Student: The target is enterochelin esterase from Ktedonobacterales.

Target sequence: MCVIALRSTILDNERRVWVYTPADYTRSAEPYRLLVLFDGWAYLDLIPTPTILDNLRCEDKIPPLVTVLIDSPDQEARNRELTCHQPFVDFLTQELMPWLHEHYNVTSDPAHTIVGGCSFGGLAAAFAGLRASHVFGNVLSQSGSFWWDKEPEEDIQQEWLIQQFIASPPLLLRFYLEVGLKEDMGWIYMVGCNRHFRDVLTLKGNEVHYAEFNGYHHYVSHRGTLADGLLALMGK

Starting binder sequence: MKKLSPKEQRKIARKGAPGDISKEEFEKYVDAFVEKYKDDDPEELFEQVEFFKYIAEEFGKKTAVRLIKKYLE

Backbone model:
């Protein structure tokens, strides 16, 4: 596991990035498939992602992956960057990816690259897929915040990102979406917005793997289901 | 317990102040909420606390406390 402070000129900030390499990682092999996850601290400490990857590899259920866990600098940055923010996608494609290719033997094939996250991280992963499908061909969303409204109006559920997918030409994207059945909270209709996104993507011809679990919005639940998402998108 | 409409809750969440507060300070307000409503339905109390935790995660602890304060008024 390697940790760095990665400077972004585009975003004018700095964040922690962890890079987890598989056992027997070598620069001379075929380029490794890539997993990118937002809220890196949670996917490292609470999930935890490295243990899940090691178990799946030990069982020969997925190919070896290089995994990148990305923090937000603070809460204000998270709220801005993970809510359909084009400069954040530009950071990923123009700053993160070139840095990764310079330091690691990772694929440039969108079909072998997963971007994923939880809550606003799931929204951001889907937005990255929409805006940069030439880099990220696979979206892994755990309880994604597809209820999010860019320009909110009273009594209207805008579902801004879903509307962007409806309006978009078909994109070569594969999805894993999941949501907990107990995640509707106040005005947050987490179950309904994830079901709607599934249906929209399916009608547009995308490959969608969809799951519901009996649980609340907790990383403990997502610990139990992350492997399902990895198997759906990269399973042998 | 006091009820806020989904519309009122949404307005409070969208008017979040800059910055954040400590986990300890946030938990103090959650504890005050639990104490005020301790005789209400336990399942409803649990679900409301889960909602405050969600708002703290997605919108920030300071925003969650603004929401909790409306229930403490």
């Amino acid at each position: 596991m390697c940790v760095i402070a990665l400077r972004s000129t585009i975003l004018d900030n700095e964040r922690r990035v962890w890079v987890y390499t598989p056992a027997d990682y070598t620069r001379s092999a075929e380029p490794y498939r890539l997993l990118v996850l937002f809220d890196g601290w949670a996917y490292l400490d609470l999930i935890p992602t490295p243990t899940i990857l090691d178990n799946l590899r030990c069982e020969d259920k997925i190919p070896p992956l290089v995994t990148v866990l990305i923090d937000s600098p603070d809460q204000e940055a998270r709220n801005r960057e993970l809510t359909c923010h084009q400069p954040f996608v530009d950071f990923l494609t123009q700053e993160l990816m070139p840095w990764l290719h310079e330091h690691y033997n990772v694929t440039s094939d969108p079909a072998h690259t997963i971007v994923g996250g939880c809550s606003f991280g799931g929204l951001a992963a889907a937005f990255a897929g929409l805006r940069a499908s030439h880099v990220f061909g696979n979206v892994l969303s755990q309880s994604g915040s597809f209820w999010w409204d860019k320009e909110p109006e009273e009594d209207i559920q805008q579902e801004w990102l879903i509307q962007q997918f409806i309006a978009s030409p078909p994109l070569l994207l594969r999805f894993y979406l999941e949501v907990g059945l107990k995640e509707d909270m106040g005005w947050i209709y987490m179950v309904g917005c994830n079901r709607h996104f599934r249906d929209v993507l399916t009608l547009k011809g995308n490959e969608v793997h969809y799951a519901e679990f009996n649980g609340y919005h907790h990383y403990v639940s997502h610990r139990g289901t992350l492997a399902d998402g990895l198997l759906a998108l990269m399973g042998k | 317990m006091k009820k806020l409409s989904p519309k009122e809750q949404r307005k409070i969440a969208r008017k979040g102040a800059p910055g954040d507060i400590s986990k300890e300070e946030f938990e103090k307000y959650v504890d005050a909420f639990v104490e005020k409503y301790k005789d209400d339905d336990p399942e409803e109390l649990f679900e409301q606390v889960e909602f405050f935790k969600y708002i703290a995660e997605e919108f920030g602890k300071k925003t969650a406390v603004r929401l909790i304060k409306k229930y403490l008024e």

All structures and outcomes here are computed by a prediction model, and none comes from a binding measurement. What does F46E do?

Tutor: Predicted binding is stronger, so this variant becomes the reference, the design that further mutations build on and are compared with. Position 46, in the binder's third helix, rests against target Tyr216 as either phenylalanine or glutamate. Binder Glu50 and Glu57 also gain packing against target His218 and Tyr219, respectively, so the benefit may lie in how the helix settles.

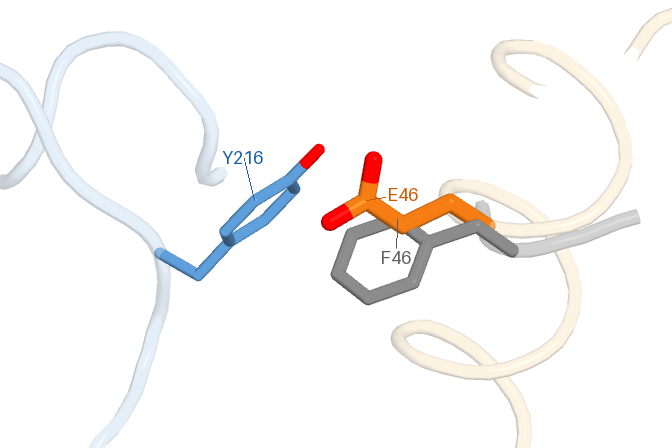
F46E beside target Tyr216, with the old side chain gray, the new one orange and the target's residues blue. These views use one predicted model apiece and draw its polar contacts as dashes; the discussion ignores those that don't recur across predictions.

Student: What about E57F, in the same helix?

Tutor: It outperforms the reference in silico and is carried forward. The glutamate hydrogen-bonds to target Tyr219 and, through its backbone, to Gln75. Phenylalanine gives up those bonds and lies against target Arg78, Ser119 and Tyr219, suggesting that a nonpolar ring fills this spot better.

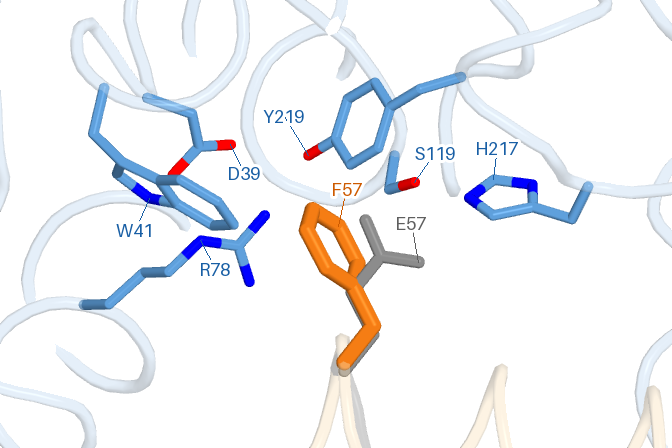
E57F among target Asp39, Trp41, Arg78, Ser119, His217 and Tyr219.

Student: How does E27K+E46Q+F57E fare?

Tutor: It is inferior by the score. Binder residue 27 has no lasting contact with the target either way, and Gln46 still meets target Tyr216. Binder Glu57 recovers its hydrogen bonds, while Phe59 loses target Phe120. Removing the ring at 57 is a plausible cause, though the mutations are not separated here.

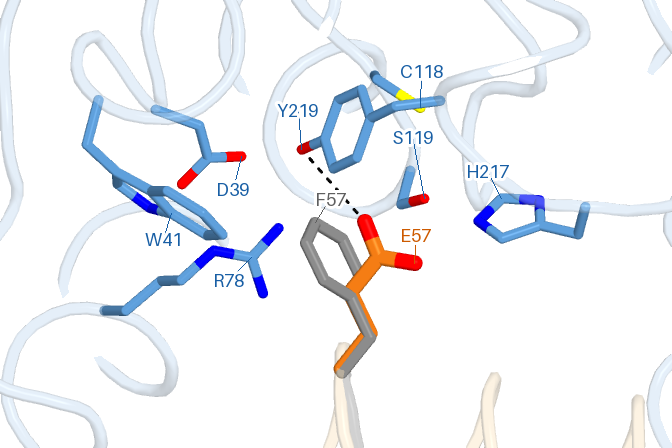
F57E with nearby target residues, including Arg78, Ser119 and Tyr219.

Student: And Q9E, in the binder's first helix?

Tutor: Predicted binding is about the same, and the reference keeps Gln9. The glutamine leans on target Trp187, whereas glutamate only grazes Gly186 and Trp187. That particular contact seems to contribute little.

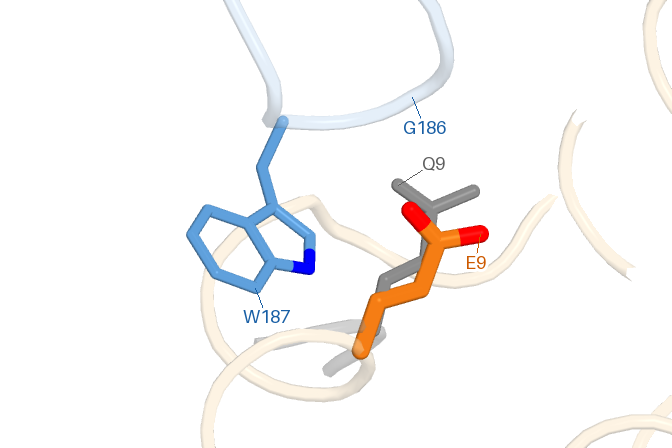
Q9E beside target Gly186 and Trp187.

Student: What happens with F51Y?

Tutor: This variant is less likely to bind, by the model. Phe51, in the binder's third helix, sits against the target loop at Met185, Gly186 and Trp187. Tyrosine adds a hydrogen bond to Trp187 but loses Gly186, and binder Gln9 comes away from Trp187. The hydroxyl may disturb more packing than its bond repays.

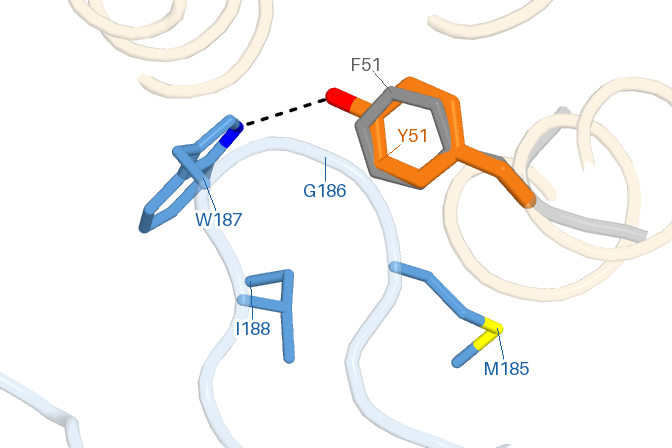
F51Y with target Met185, Gly186, Trp187 and Ile188.

Student: What does P6N do?

Tutor: It is essentially level by the score, so the reference stands. Proline and asparagine both rest on target Trp187 from the binder's first helix, which fits the lack of change.

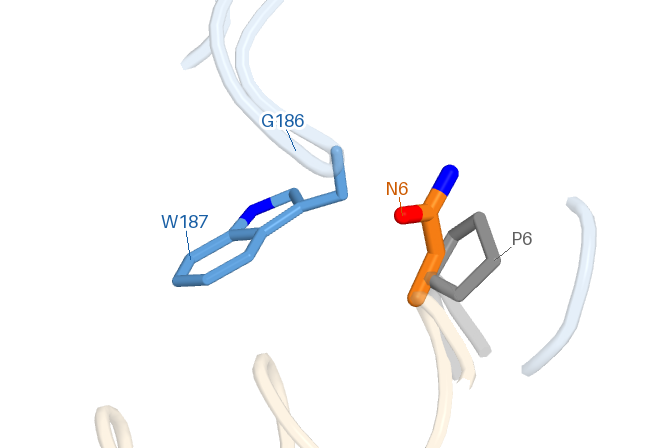
P6N beside target Gly186 and Trp187.

Student: How about E58D?

Tutor: Predicted binding is far weaker. Glu58, in the binder's third helix, forms a salt bridge with target Arg78 and hydrogen-bonds to Ser145 and the Phe120 backbone. Aspartate keeps these partners, so the contacts alone do not explain the drop. Perhaps its shorter side chain reaches them only at the cost of a strained fit.

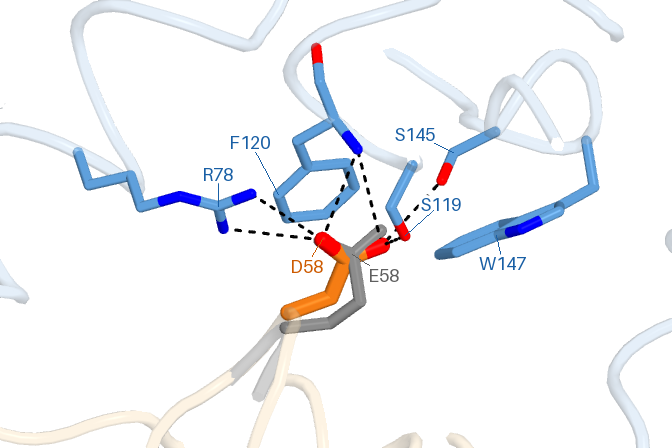
E58D among target Arg78, Ser119, Phe120, Ser145 and Trp147.

Student: And E50K?

Tutor: It underperforms in silico by a wide margin. Binder Glu50 lies against target Tyr216 and His218, hydrogen-bonding to the histidine. Lysine bonds instead to the backbone of target Lys182 and Asp184, and binder Glu46 loses Tyr216. The longer, positive side chain apparently finds no adequate substitute for the His218 interaction.

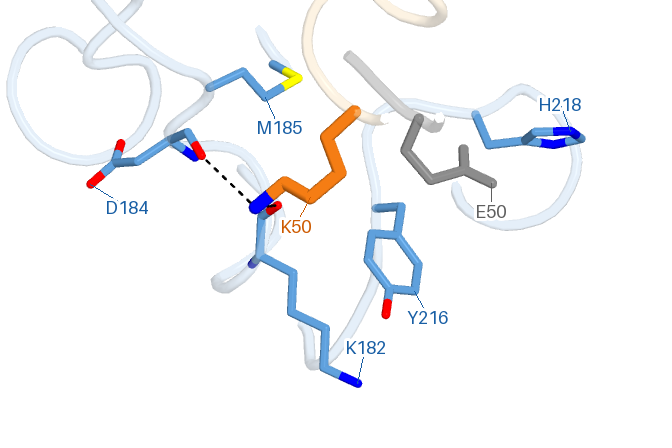
E50K with target Lys182, Asp184, Met185, Tyr216 and His218.

Student: What comes of P6N+A17Q+P18N?

Tutor: It is superior by the score, and all three mutations enter the reference. Binder Asn6 keeps the contact with target Trp187. In a binder loop, Gln17 just brushes target Gln75, while residue 18 has no consistent partner before or after. P6N alone is neutral, which points toward the loop mutations or the combination, but the contacts offer no clear reason.

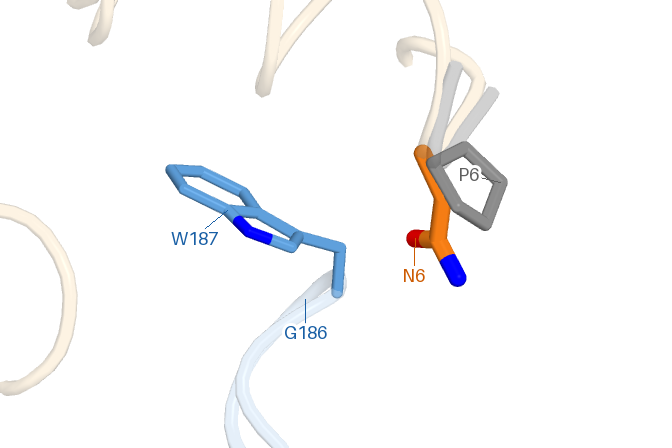
P6N, one of this variant's mutations, with target Gly186 and Trp187.

Student: What is the effect of F59L?

Tutor: The model makes it less likely to bind. Phe59, in the binder's third helix, nestles among target Phe120, Trp147 and Trp187. Leucine retains Phe120 and gains a backbone hydrogen bond to target Asn79, but loses the tryptophans. Although new polar contacts appear elsewhere, this aromatic cluster seems to prefer a broad ring.

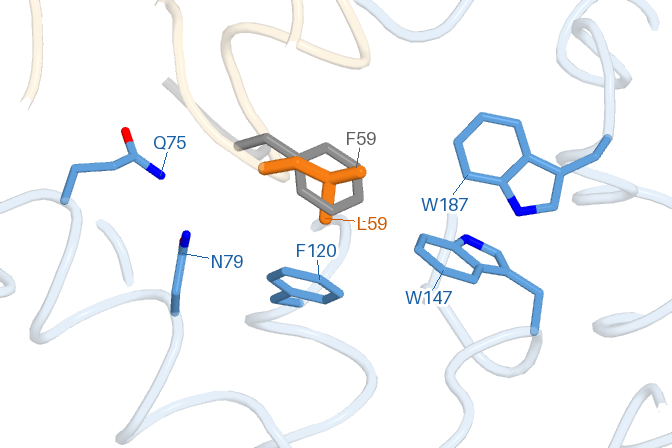
F59L among target Gln75, Asn79, Phe120, Trp147 and Trp187.

Student: And Q17H, in the binder's loop?

Tutor: Predicted binding is weaker, so Gln17 stays. Glutamine skims target Gln75, and histidine makes similarly faint contact with Gln75, Glu76 and Asn79. Such marginal contacts leave the loss unexplained.

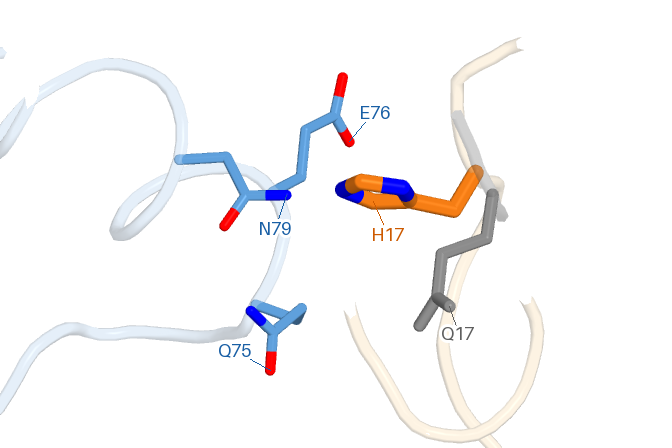
Q17H near target Gln75, Glu76 and Asn79.

Student: How does E58P turn out?

Tutor: It is far inferior by the score, and the model cannot place the binder reliably. Proline lacks the carboxylate that links binder Glu58 to target Arg78, Phe120 and Ser145, and it tends to disrupt helices. Either could matter, but there are no trustworthy new contacts to examine.

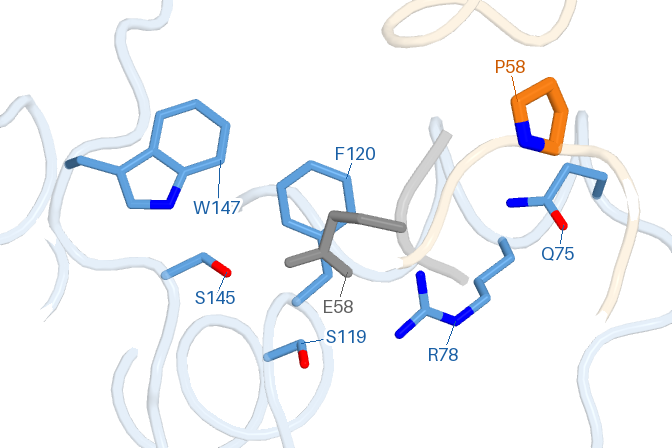
E58P laid onto the reference's pose, with target Gln75, Arg78, Ser119, Phe120, Ser145 and Trp147.

Student: What about K7V+D20Y+F57Y?

Tutor: This variant is much less likely to bind, by the model. Valine at 7, in the binder's first helix, loses the salt bridge to target Glu154, and binder loop residue 20 loses its faint touch on target Gln75. Binder Tyr57 keeps target Ser119 and adds His217 and Tyr219. The missing charge pair or the added hydroxyl could be costly, but no mutation can be singled out.

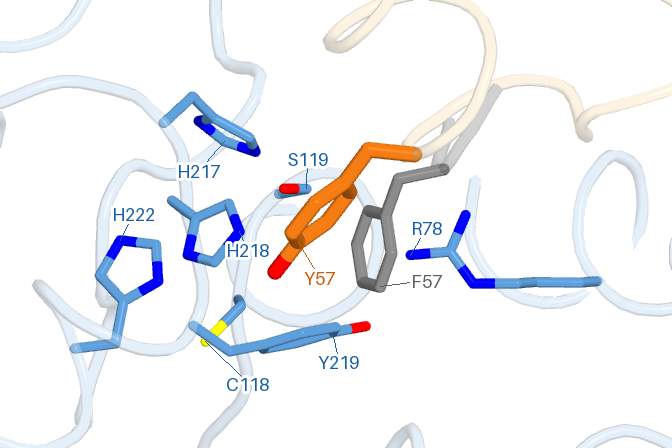
F57Y with surrounding target residues, including Ser119, His217 and Tyr219.

Student: And K7E+E46D+Y54F?

Tutor: It underperforms heavily in silico. Binder Glu7 replaces the salt bridge with a like charge near target Glu154, and binder Asp46 and Glu47 both lose hold of target Tyr216. Binder Phe54 keeps the tyrosine's packing against target Met185, Ile188, Met190 and His217, but has no hydroxyl to bond with Trp147. Each mutation removes something, so their shares are unknown.

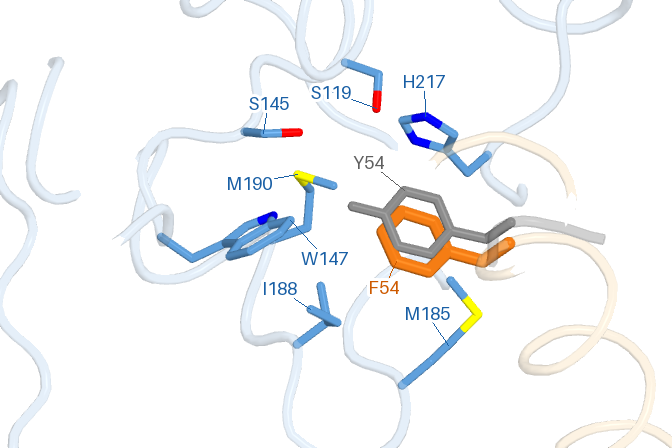
Y54F with target residues including Trp147, Met185, Ile188, Met190 and His217.

Student: What does K7L do?

Tutor: Predicted binding is weaker. Leucine still touches target Glu154 but cannot form the lysine's salt bridge. This isolated mutation suggests that positive charge matters here, consistent with the variants carrying valine or glutamate.

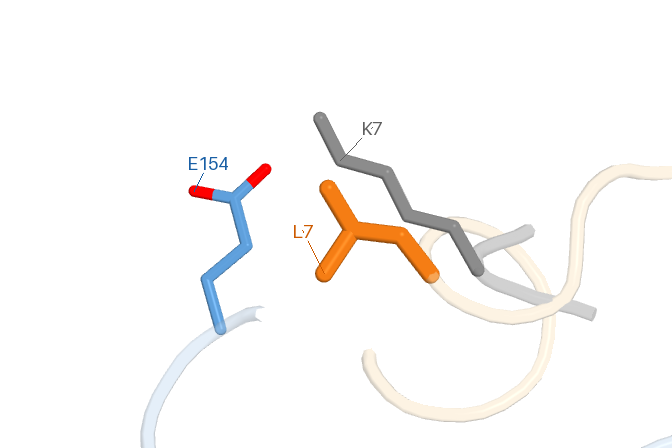
K7L beside target Glu154.

Student: How does N6F+R14I+A56H compare?

Tutor: By the score, it is inferior to the reference. Binder Phe6 covers target Gly186 as well as Trp187, and Ile14 meets target Pro152 as the arginine does. Binder His56 lacks the alanine's light contact with target Gln75. These shifts explain little, though losing a positive charge near the target's acidic loop might contribute.

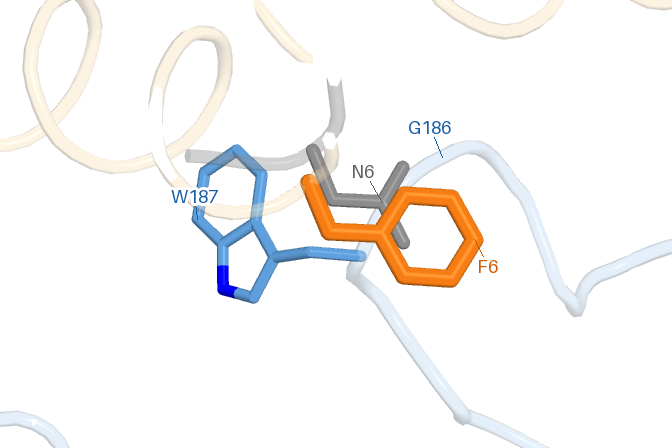
N6F beside target Gly186 and Trp187.

Student: What happens with N6L+E47K+F59I?

Tutor: Predicted binding is much weaker. Binder Leu6 keeps target Trp187 and adds Gly186, but Lys47 only grazes target Tyr216, where Glu47 rests against it. Binder Ile59 gains a backbone bond to target Asn79 while losing Phe120, Trp147 and Trp187. The bond from binder Glu50 to target His218 also disappears. Lost aromatic packing and the charge reversal may both contribute.

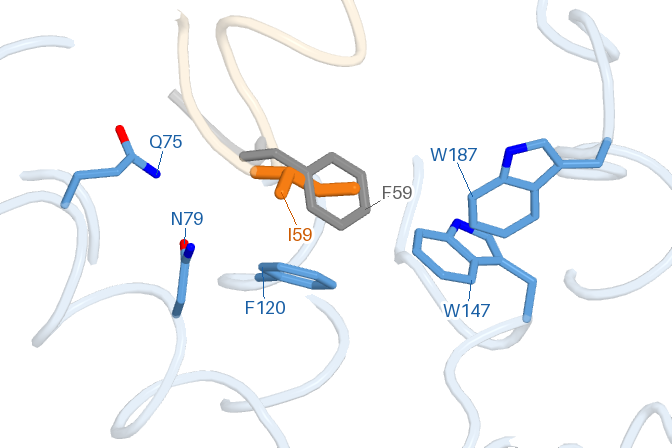
F59I among target Gln75, Asn79, Phe120, Trp147 and Trp187.

Student: Which design is best overall?

Tutor: The one carrying P6N+A17Q+P18N+F46E+E57F. Its predicted binding is far stronger than the starting design's, and its interface is modelled with confidence.

Final binder sequence: MKKLSNKEQRKIARKGQNGDISKEEFEKYVDAFVEKYKDDDPEELEEQVEFFKYIAFEFGKKTAVRLIKKYLE

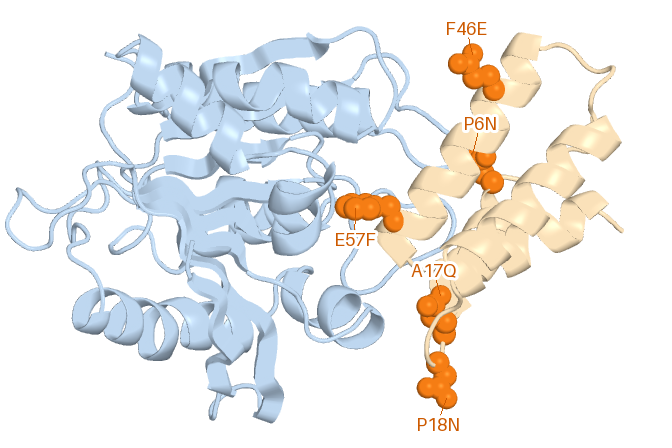
The whole final complex, with the target pale blue, the binder pale orange and the side chains that differ from the start as orange spheres.

Student: So what does this target want from a binder?

Tutor: The predictions favor a third helix that combines glutamates with aromatic rings. Binder Glu58 reaches target Arg78, Ser145 and the Phe120 backbone, and binder Glu50 bonds to target His218. Glutamate also suits position 46, which sits with binder Glu47 against target Tyr216.

Phenylalanine is favored at 51, against the target's Met185 to Trp187 loop, at 57, by target Ser119, and at 59, within the target's aromatic cluster. Binder Tyr54 joins hydrophobic packing to a hydrogen bond with target Trp147, though no variant isolates its value.

In the binder's first helix, the predictions favor Lys7 opposite target Glu154. Positions 6 and 9 help cover target Trp187 but tolerate the polar replacements tried.

They argue most strongly against aspartate or proline at 58 and lysine at 50, and also against a hydroxyl at 51, an aliphatic side chain at 59 and loss of the positive charge at 7. An added hydrogen bond is no guarantee of stronger predicted binding when it comes at the expense of existing packing.